Substitutions in a nanobody against a Chloroflexota MPN domain-containing protein

The target was an MPN domain-containing protein from Chloroflexota.

Target sequence: MEKIEIGREDHQAMLEQLQAAYPLEACGIMAGKGSLVERLYPVDNQLKSPHAYKMEPNQQLKALLDLEEKGWEMLAIYHSHPMGPDVPSSLDVAQATYPDAAHVIVSLRDRQRPSVRAFQILGEVIVEIPYYLV

Starting nanobody: EVQLVESGGGLVQPGGSLTLSCAASGFTFSEYHMAWYRQAPGKKRELVAFIFSNSYALYMDSVKGRFTISRDNAKNSVYLQMNSLRAEDTAVYYCAASLKLLKDQSWGQGTLVTVSS

This is the structural model for those sequences.
Amino acid sequence: MEKIEIGREDHQAMLEQLQAAYPLEACGIMAGKGSLVERLYPVDNQLKSPHAYKMEPNQQLKALLDLEEKGWEMLAIYHSHPMGPDVPSSLDVAQATYPDAAHVIVSLRDRQRPSVRAFQILGEVIVEIPYYLV
Amino acid sequence: EVQLVESGGGLVQPGGSLTLSCAASGFTFSEYHMAWYRQAPGKKRELVAFIFSNSYALYMDSVKGRFTISRDNAKNSVYLQMNSLRAEDTAVYYCAASLKLLKDQSWGQGTLVTVSS
């Protein structure tokens, strides 16, 4: 995956979801075709923690089944760092599930100006990729 | 050639247990996601449980807490431990493999599980 392209409405909906959970980490799935996000699947953070996330397993599975049915792929997993930086943590790297899916990190350190960055995580190698509003 | 061979099906009483096995060959097993599906008579095939290549597992609500999927990359095998079986679990169970999430899946021929008094 070389980039993430997301519509402004979906980008804003993601930010609203993540802000609403502050100071807890929140998460979800970006689904679509190629690099273009077609739909967000918000997923509850099972850990209910400001420092870590784990997608609630039933909601995660339902999202995966729905995107498969629609002919989409999981393009990215997104989550917030309420008080942390806009880069993947060591835990994020250790728990990466799909080599082809991107990771979108939203830092809410400055809640008035969230920072959104996208990465590929390939084993322990982290590569930043473009995140475009389209 | 991808090959998946299920075994372990049979007749069991309600409340009983069975372990299904799926032996895989013809691909690099450790790189693939694995799943169990089932198809009851007159119904569409449905996912039961899914296990990522890194052994993280997900379950449909109907089996959560009763079934456990696991994998052994050294033996190129995936398992489904089924406990507290119910009549509605009666189905042909299929092993499936995919390199990408739920895309281009390869299938076994299935193993029949019958739960009856």

All structures and binding outcomes here were computed predictions, with nothing measured at the bench.

The first mutant was H33Y/K103R (numbered sequentially along the chain). In the nanobody, H33 in CDR1 had no steady partner, while K103 in CDR3 hydrogen-bonded to the backbone of target W72. Predicted affinity increased, and this mutant became the baseline. R103 kept the backbone bond, and Y33 grazed target T97, Y98 and P99. The longer reach of either side chain may have helped, but the two were not tested separately.

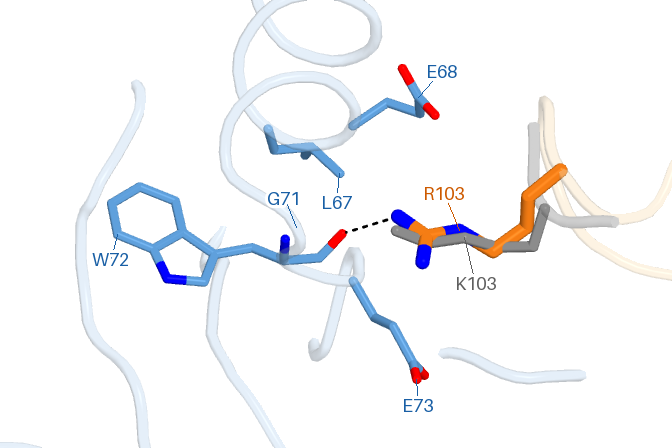
K103R beside target E68, W72 and E73, with the old side chain in gray, the new one in orange and target residues in blue. Dashes in these pictures mark polar contacts in a single prediction; only those that persist from model to model count as bonds in the text.

K100R/L102N changed two CDR3 residues: K100 had brushed target D100, and L102 had rested against L64 on a target helix. The result was a large decrease in predicted affinity. No reliable binding pose emerged. Putting a polar amide against a leucine was a plausible cause, although the arginine could have contributed.

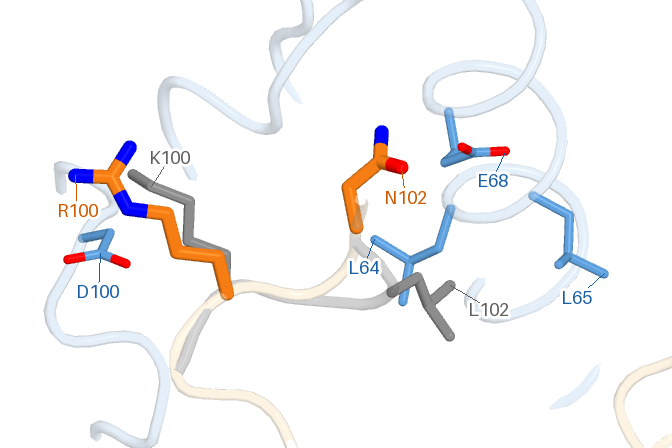
K100R/L102N laid onto the baseline pose, with target L64, L65, E68 and D100.

F52Y added a hydroxyl to a CDR2 ring that packed against target Y98. Predicted affinity decreased. Y52 kept that packing, reached target T97 and hydrogen-bonded to target Q60, so the contacts alone did not explain the loss.

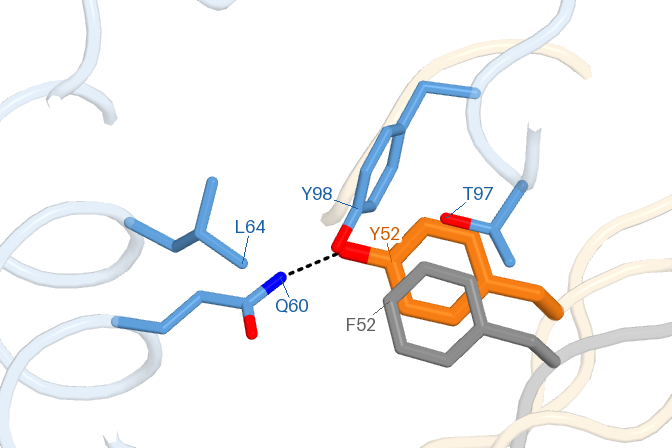
F52Y with target Q60, L64, T97 and Y98.

Further along CDR2, Y59D replaced a tyrosine that made only glancing contact with target L61. Predicted affinity decreased sharply, and the nanobody could not be placed with confidence. With so little direct contact at stake, the tyrosine may have been supporting the nanobody's own structure, or the new charge may have been poorly suited to a hydrophobic neighborhood.

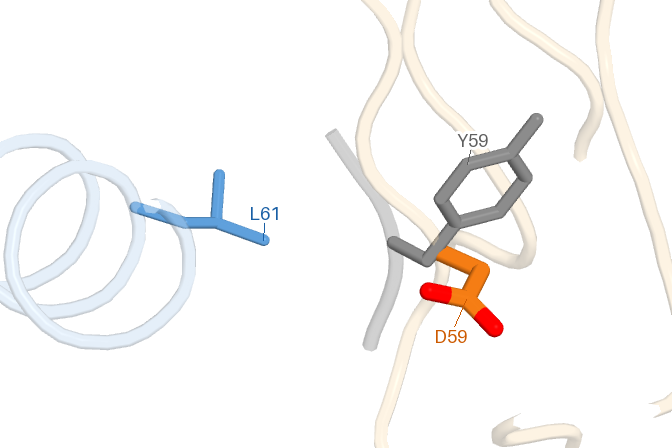
Y59D next to target L61.

F52V/L58Y altered both the ring lying against target Y98 and a CDR2 leucine nestled against target P57, Q60 and L61. This pair brought a large decrease in predicted affinity. There was no trustworthy pose to inspect. Tyrosine may have been too bulky for the leucine's place on the helix, but its effect could not be separated from that of the valine.

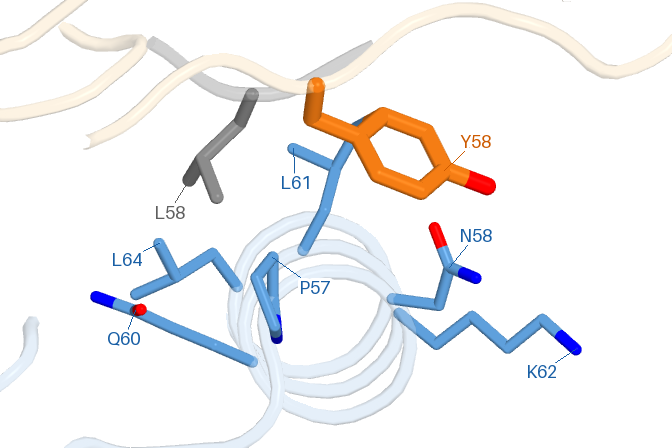
L58Y with target P57, Q60, L61 and their neighbors.

F52T exchanged the same phenylalanine, still packed against target Y98, for a small, branched, polar residue. Predicted affinity increased greatly, and T52 joined Y33 and R103 in the baseline. The threonine hydrogen-bonded to target T97 and packed against both T97 and Y98. Nanobody Y33 now settled against target Y98 and D100 and hydrogen-bonded to D100, although nanobody L102 lost its contact with target L64. Removing the ring probably let this target loop sit closer to CDR1, while the hydroxyl gave it a polar partner.

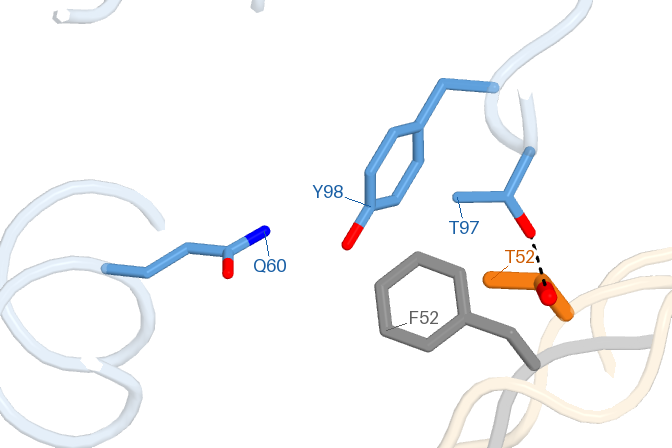
F52T with target Q60, T97 and Y98.

Next came T52S/Y56A. T52 had engaged target T97 and Y98, and Y56, also in CDR2, had packed against the same pair while hydrogen-bonding to target Q60. A steep decrease in predicted affinity followed. S52 only skimmed target T97, A56 kept just the T97 packing, and nanobody N54 lost its hydrogen bond to that residue. Threonine's methyl may have been holding its hydroxyl in position, though losing the tyrosine could equally have explained the result.

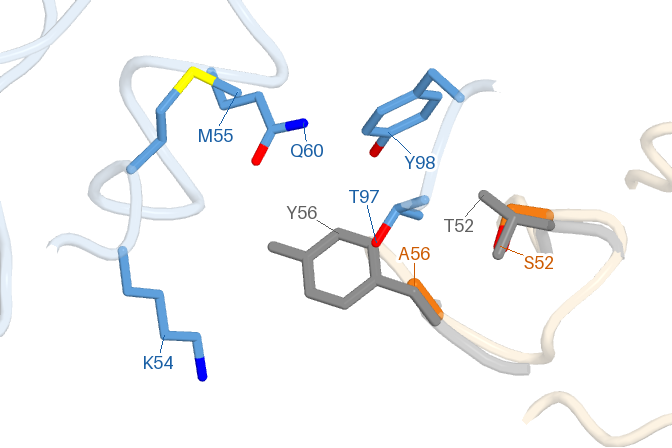
T52S/Y56A with target K54, M55, Q60, T97 and Y98.

L58V shortened the leucine that lay against target P57, Q60 and L61. Predicted affinity decreased by a wide margin. Valine reached only target L61, and the hydrogen bonds from nanobody T52 and N54 to target T97 disappeared, as did the one from nanobody Y56 to target Q60. The leucine's length seemed to seat CDR2 so that its polar groups lined up with their partners.

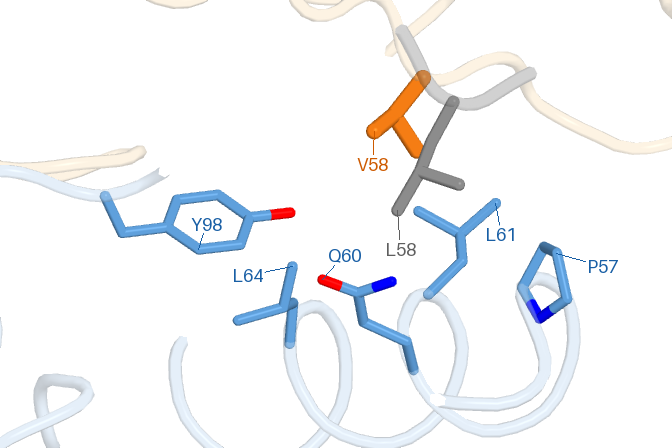
L58V with target P57, Q60, L61, L64 and Y98.

Y33F removed only the hydroxyl from the tyrosine that packed against target Y98 and D100 and hydrogen-bonded to D100. The decrease in predicted affinity was large, and no dependable pose was found. Because phenylalanine keeps the ring but cannot donate a hydrogen bond to a carboxylate, this pointed to the bond with target D100 as an important anchor.

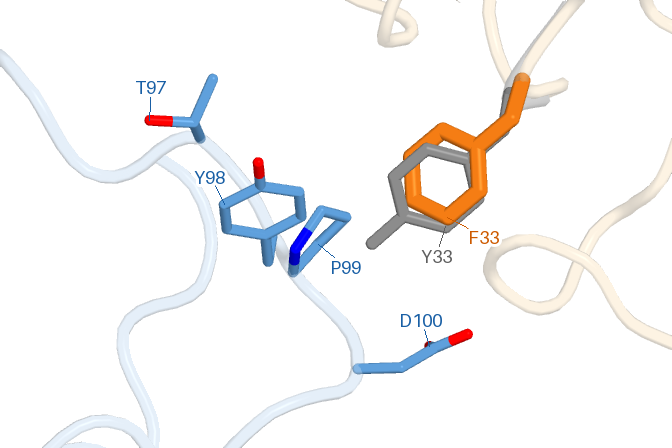
Y33F with target T97, Y98, P99 and D100.

In CDR3, L99P replaced a leucine that lightly touched target D100. Predicted affinity was essentially unchanged, and the substitution was not kept. Proline made the same marginal contact, and nanobody F50 picked up packing against target L61. This side chain apparently contributed little to the interface.

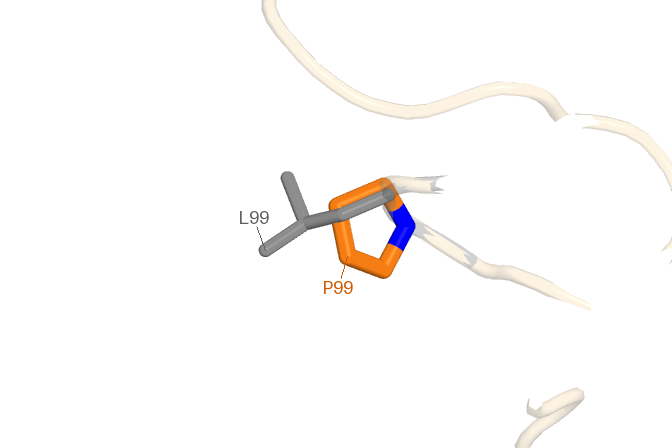
L99P, with no target residue near enough to be drawn.

Y33H/F50I changed the tyrosine that held target Y98 and D100, along with a CDR2 phenylalanine resting on target L64. Predicted affinity decreased strongly. H33 merely brushed target P99 and D100, and I50 just reached target L61. Nanobody T52 and N54 both lost their bonds to target T97, while nanobody L102 gained contacts with target L64 and E68. The smaller side chains probably let the nanobody shift away from the target loop, though neither could be blamed alone.

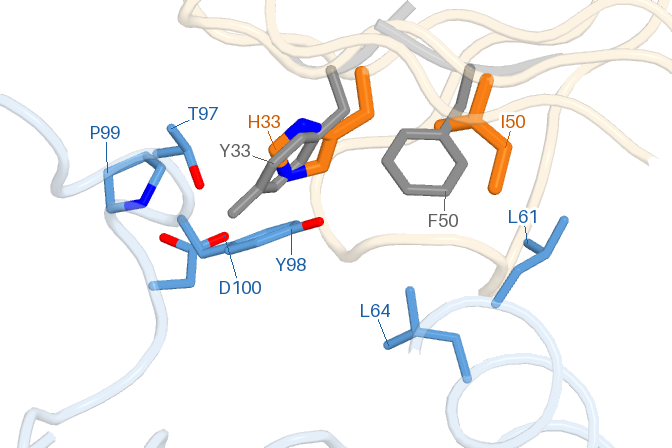
Y33H/F50I with target L61, L64 and T97 through D100.

L99K/L101P paired the leucine that grazed target D100 with another CDR3 leucine, L101, which packed against target L64 and Y98 and bonded to D100 through its backbone. Predicted affinity increased, and both substitutions entered the baseline. K99 remained peripheral, and P101 kept only the packing against target Y98. Nanobody L102 gained contacts with target L64 and L65, and framework L47 with target L61, while nanobody F50 left target L64. Proline may have stiffened CDR3 in a shape that presented L102 to the helix, outweighing the lost backbone bond, but a contribution from the lysine could not be excluded.

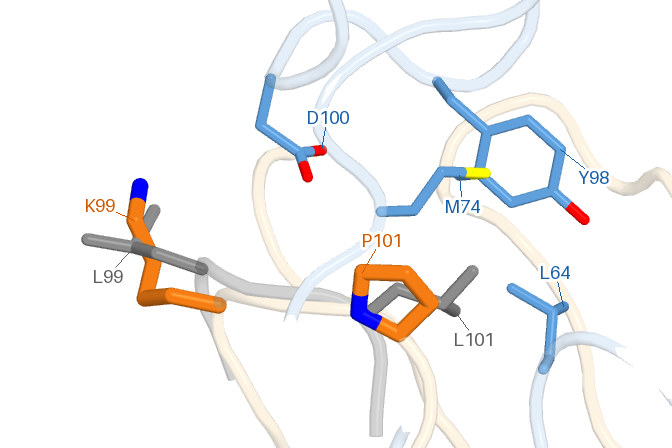
L99K/L101P with target L64, M74, Y98 and D100.

Y33H/Y56L replaced two tyrosines: Y33 packed against target Y98 and D100 and bonded to the latter, while Y56 packed against target T97 and bonded to target Q60. Against the new baseline, predicted affinity decreased. H33 still lay on target Y98, but L56 hardly reached target Q60. The bonds from nanobody T52 to target T97 and from nanobody N54 to the target A96 backbone also went. The likely cost was a thinner hydrogen-bond network, with each substitution's share unknown.

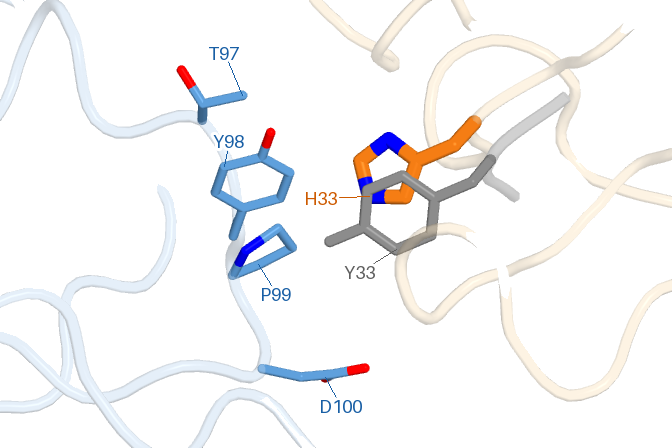
Y33H with target T97, Y98, P99 and D100.

L102Y put an aromatic ring in place of the CDR3 leucine that sat against target L64 and L65. Predicted affinity decreased heavily, leaving the binding pose uncertain. Together with the earlier mutant containing N102, this suggested that the helix surface suited a medium-sized aliphatic side chain better than a bulky or polar one.

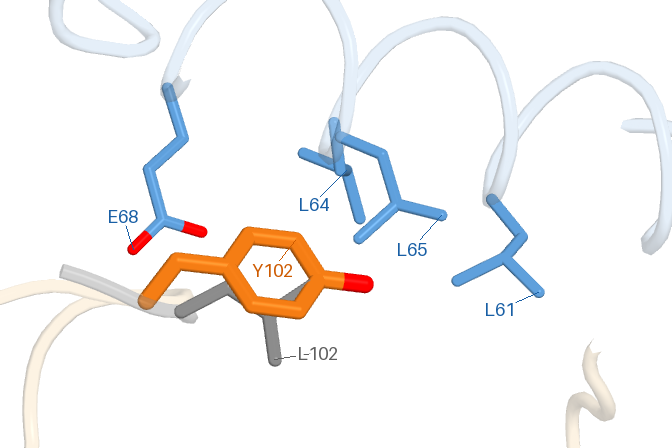
L102Y with target L61, L64, L65 and E68.

T52F/N54D changed two CDR2 residues that hydrogen-bonded to target T97. T52 also packed against target Y98, and N54 also bonded to the target A96 backbone. Predicted affinity showed a large decrease. F52 packed against target Y98 and D54 against target T97, but their hydrogen bonds were gone, and nanobody Y33 lost its hold on target Y98 and D100. This largely mirrored F52T, consistent with the ring keeping the loop away from CDR1. Aspartate probably added to the loss, since it lacks the amide that lets asparagine donate to a backbone carbonyl.

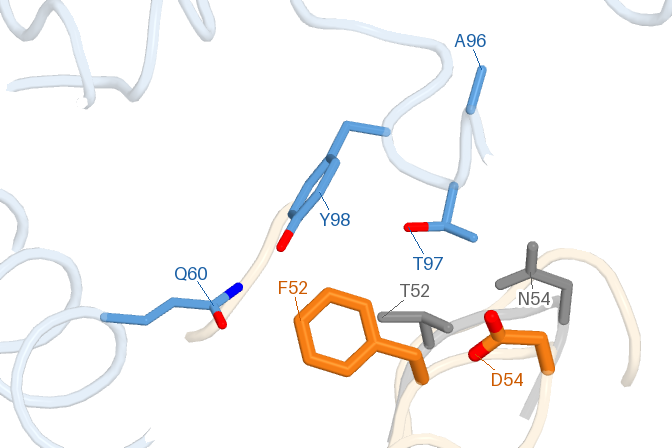
T52F/N54D with target Q60, A96, T97 and Y98.

The best design in the series was H33Y/F52T/L99K/L101P/K103R, with a confidently modelled interface and a large increase in predicted affinity over the start.

Final nanobody: EVQLVESGGGLVQPGGSLTLSCAASGFTFSEYYMAWYRQAPGKKRELVAFITSNSYALYMDSVKGRFTISRDNAKNSVYLQMNSLRAEDTAVYYCAASKKPLRDQSWGQGTLVTVSS

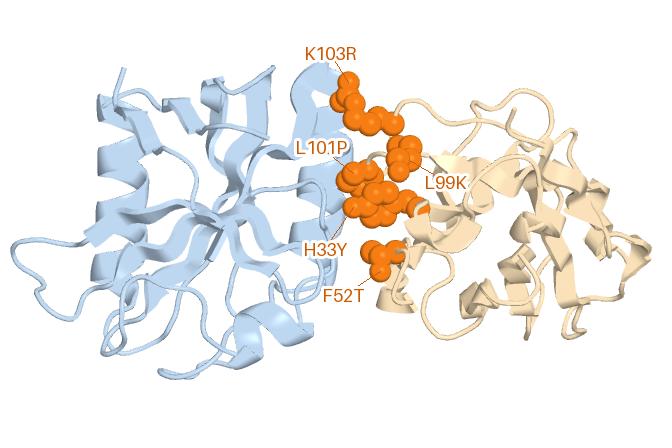
The whole final complex, with the target in pale blue, the nanobody in pale orange and the side chains that differ from the start as orange spheres.

Overall, the predictions favored a binder that met the target's A96 to D100 loop with well-placed hydrogen bonds. On the nanobody, that meant tyrosine at 33 for target D100, a compact threonine at 52 for target T97, asparagine at 54 for target A96 and T97, and tyrosine at 56 spanning target T97 and Q60. Against the target helix bearing L61, L64 and L65, they favored aliphatic packing from nanobody L58 and L102, supported by framework L47 and M60. In CDR3, the preferred design carried K99 and P101 as a pair, with K100 forming a salt bridge to target E73 and R103 bonding to the target W72 backbone.

The predictions argued against an aromatic ring at nanobody position 52 or 102, removing the hydroxyl at 33, shortening L58, and placing aspartate at 59. Smaller residues at 50 and 56 also fared poorly, though they were only tried alongside other substitutions.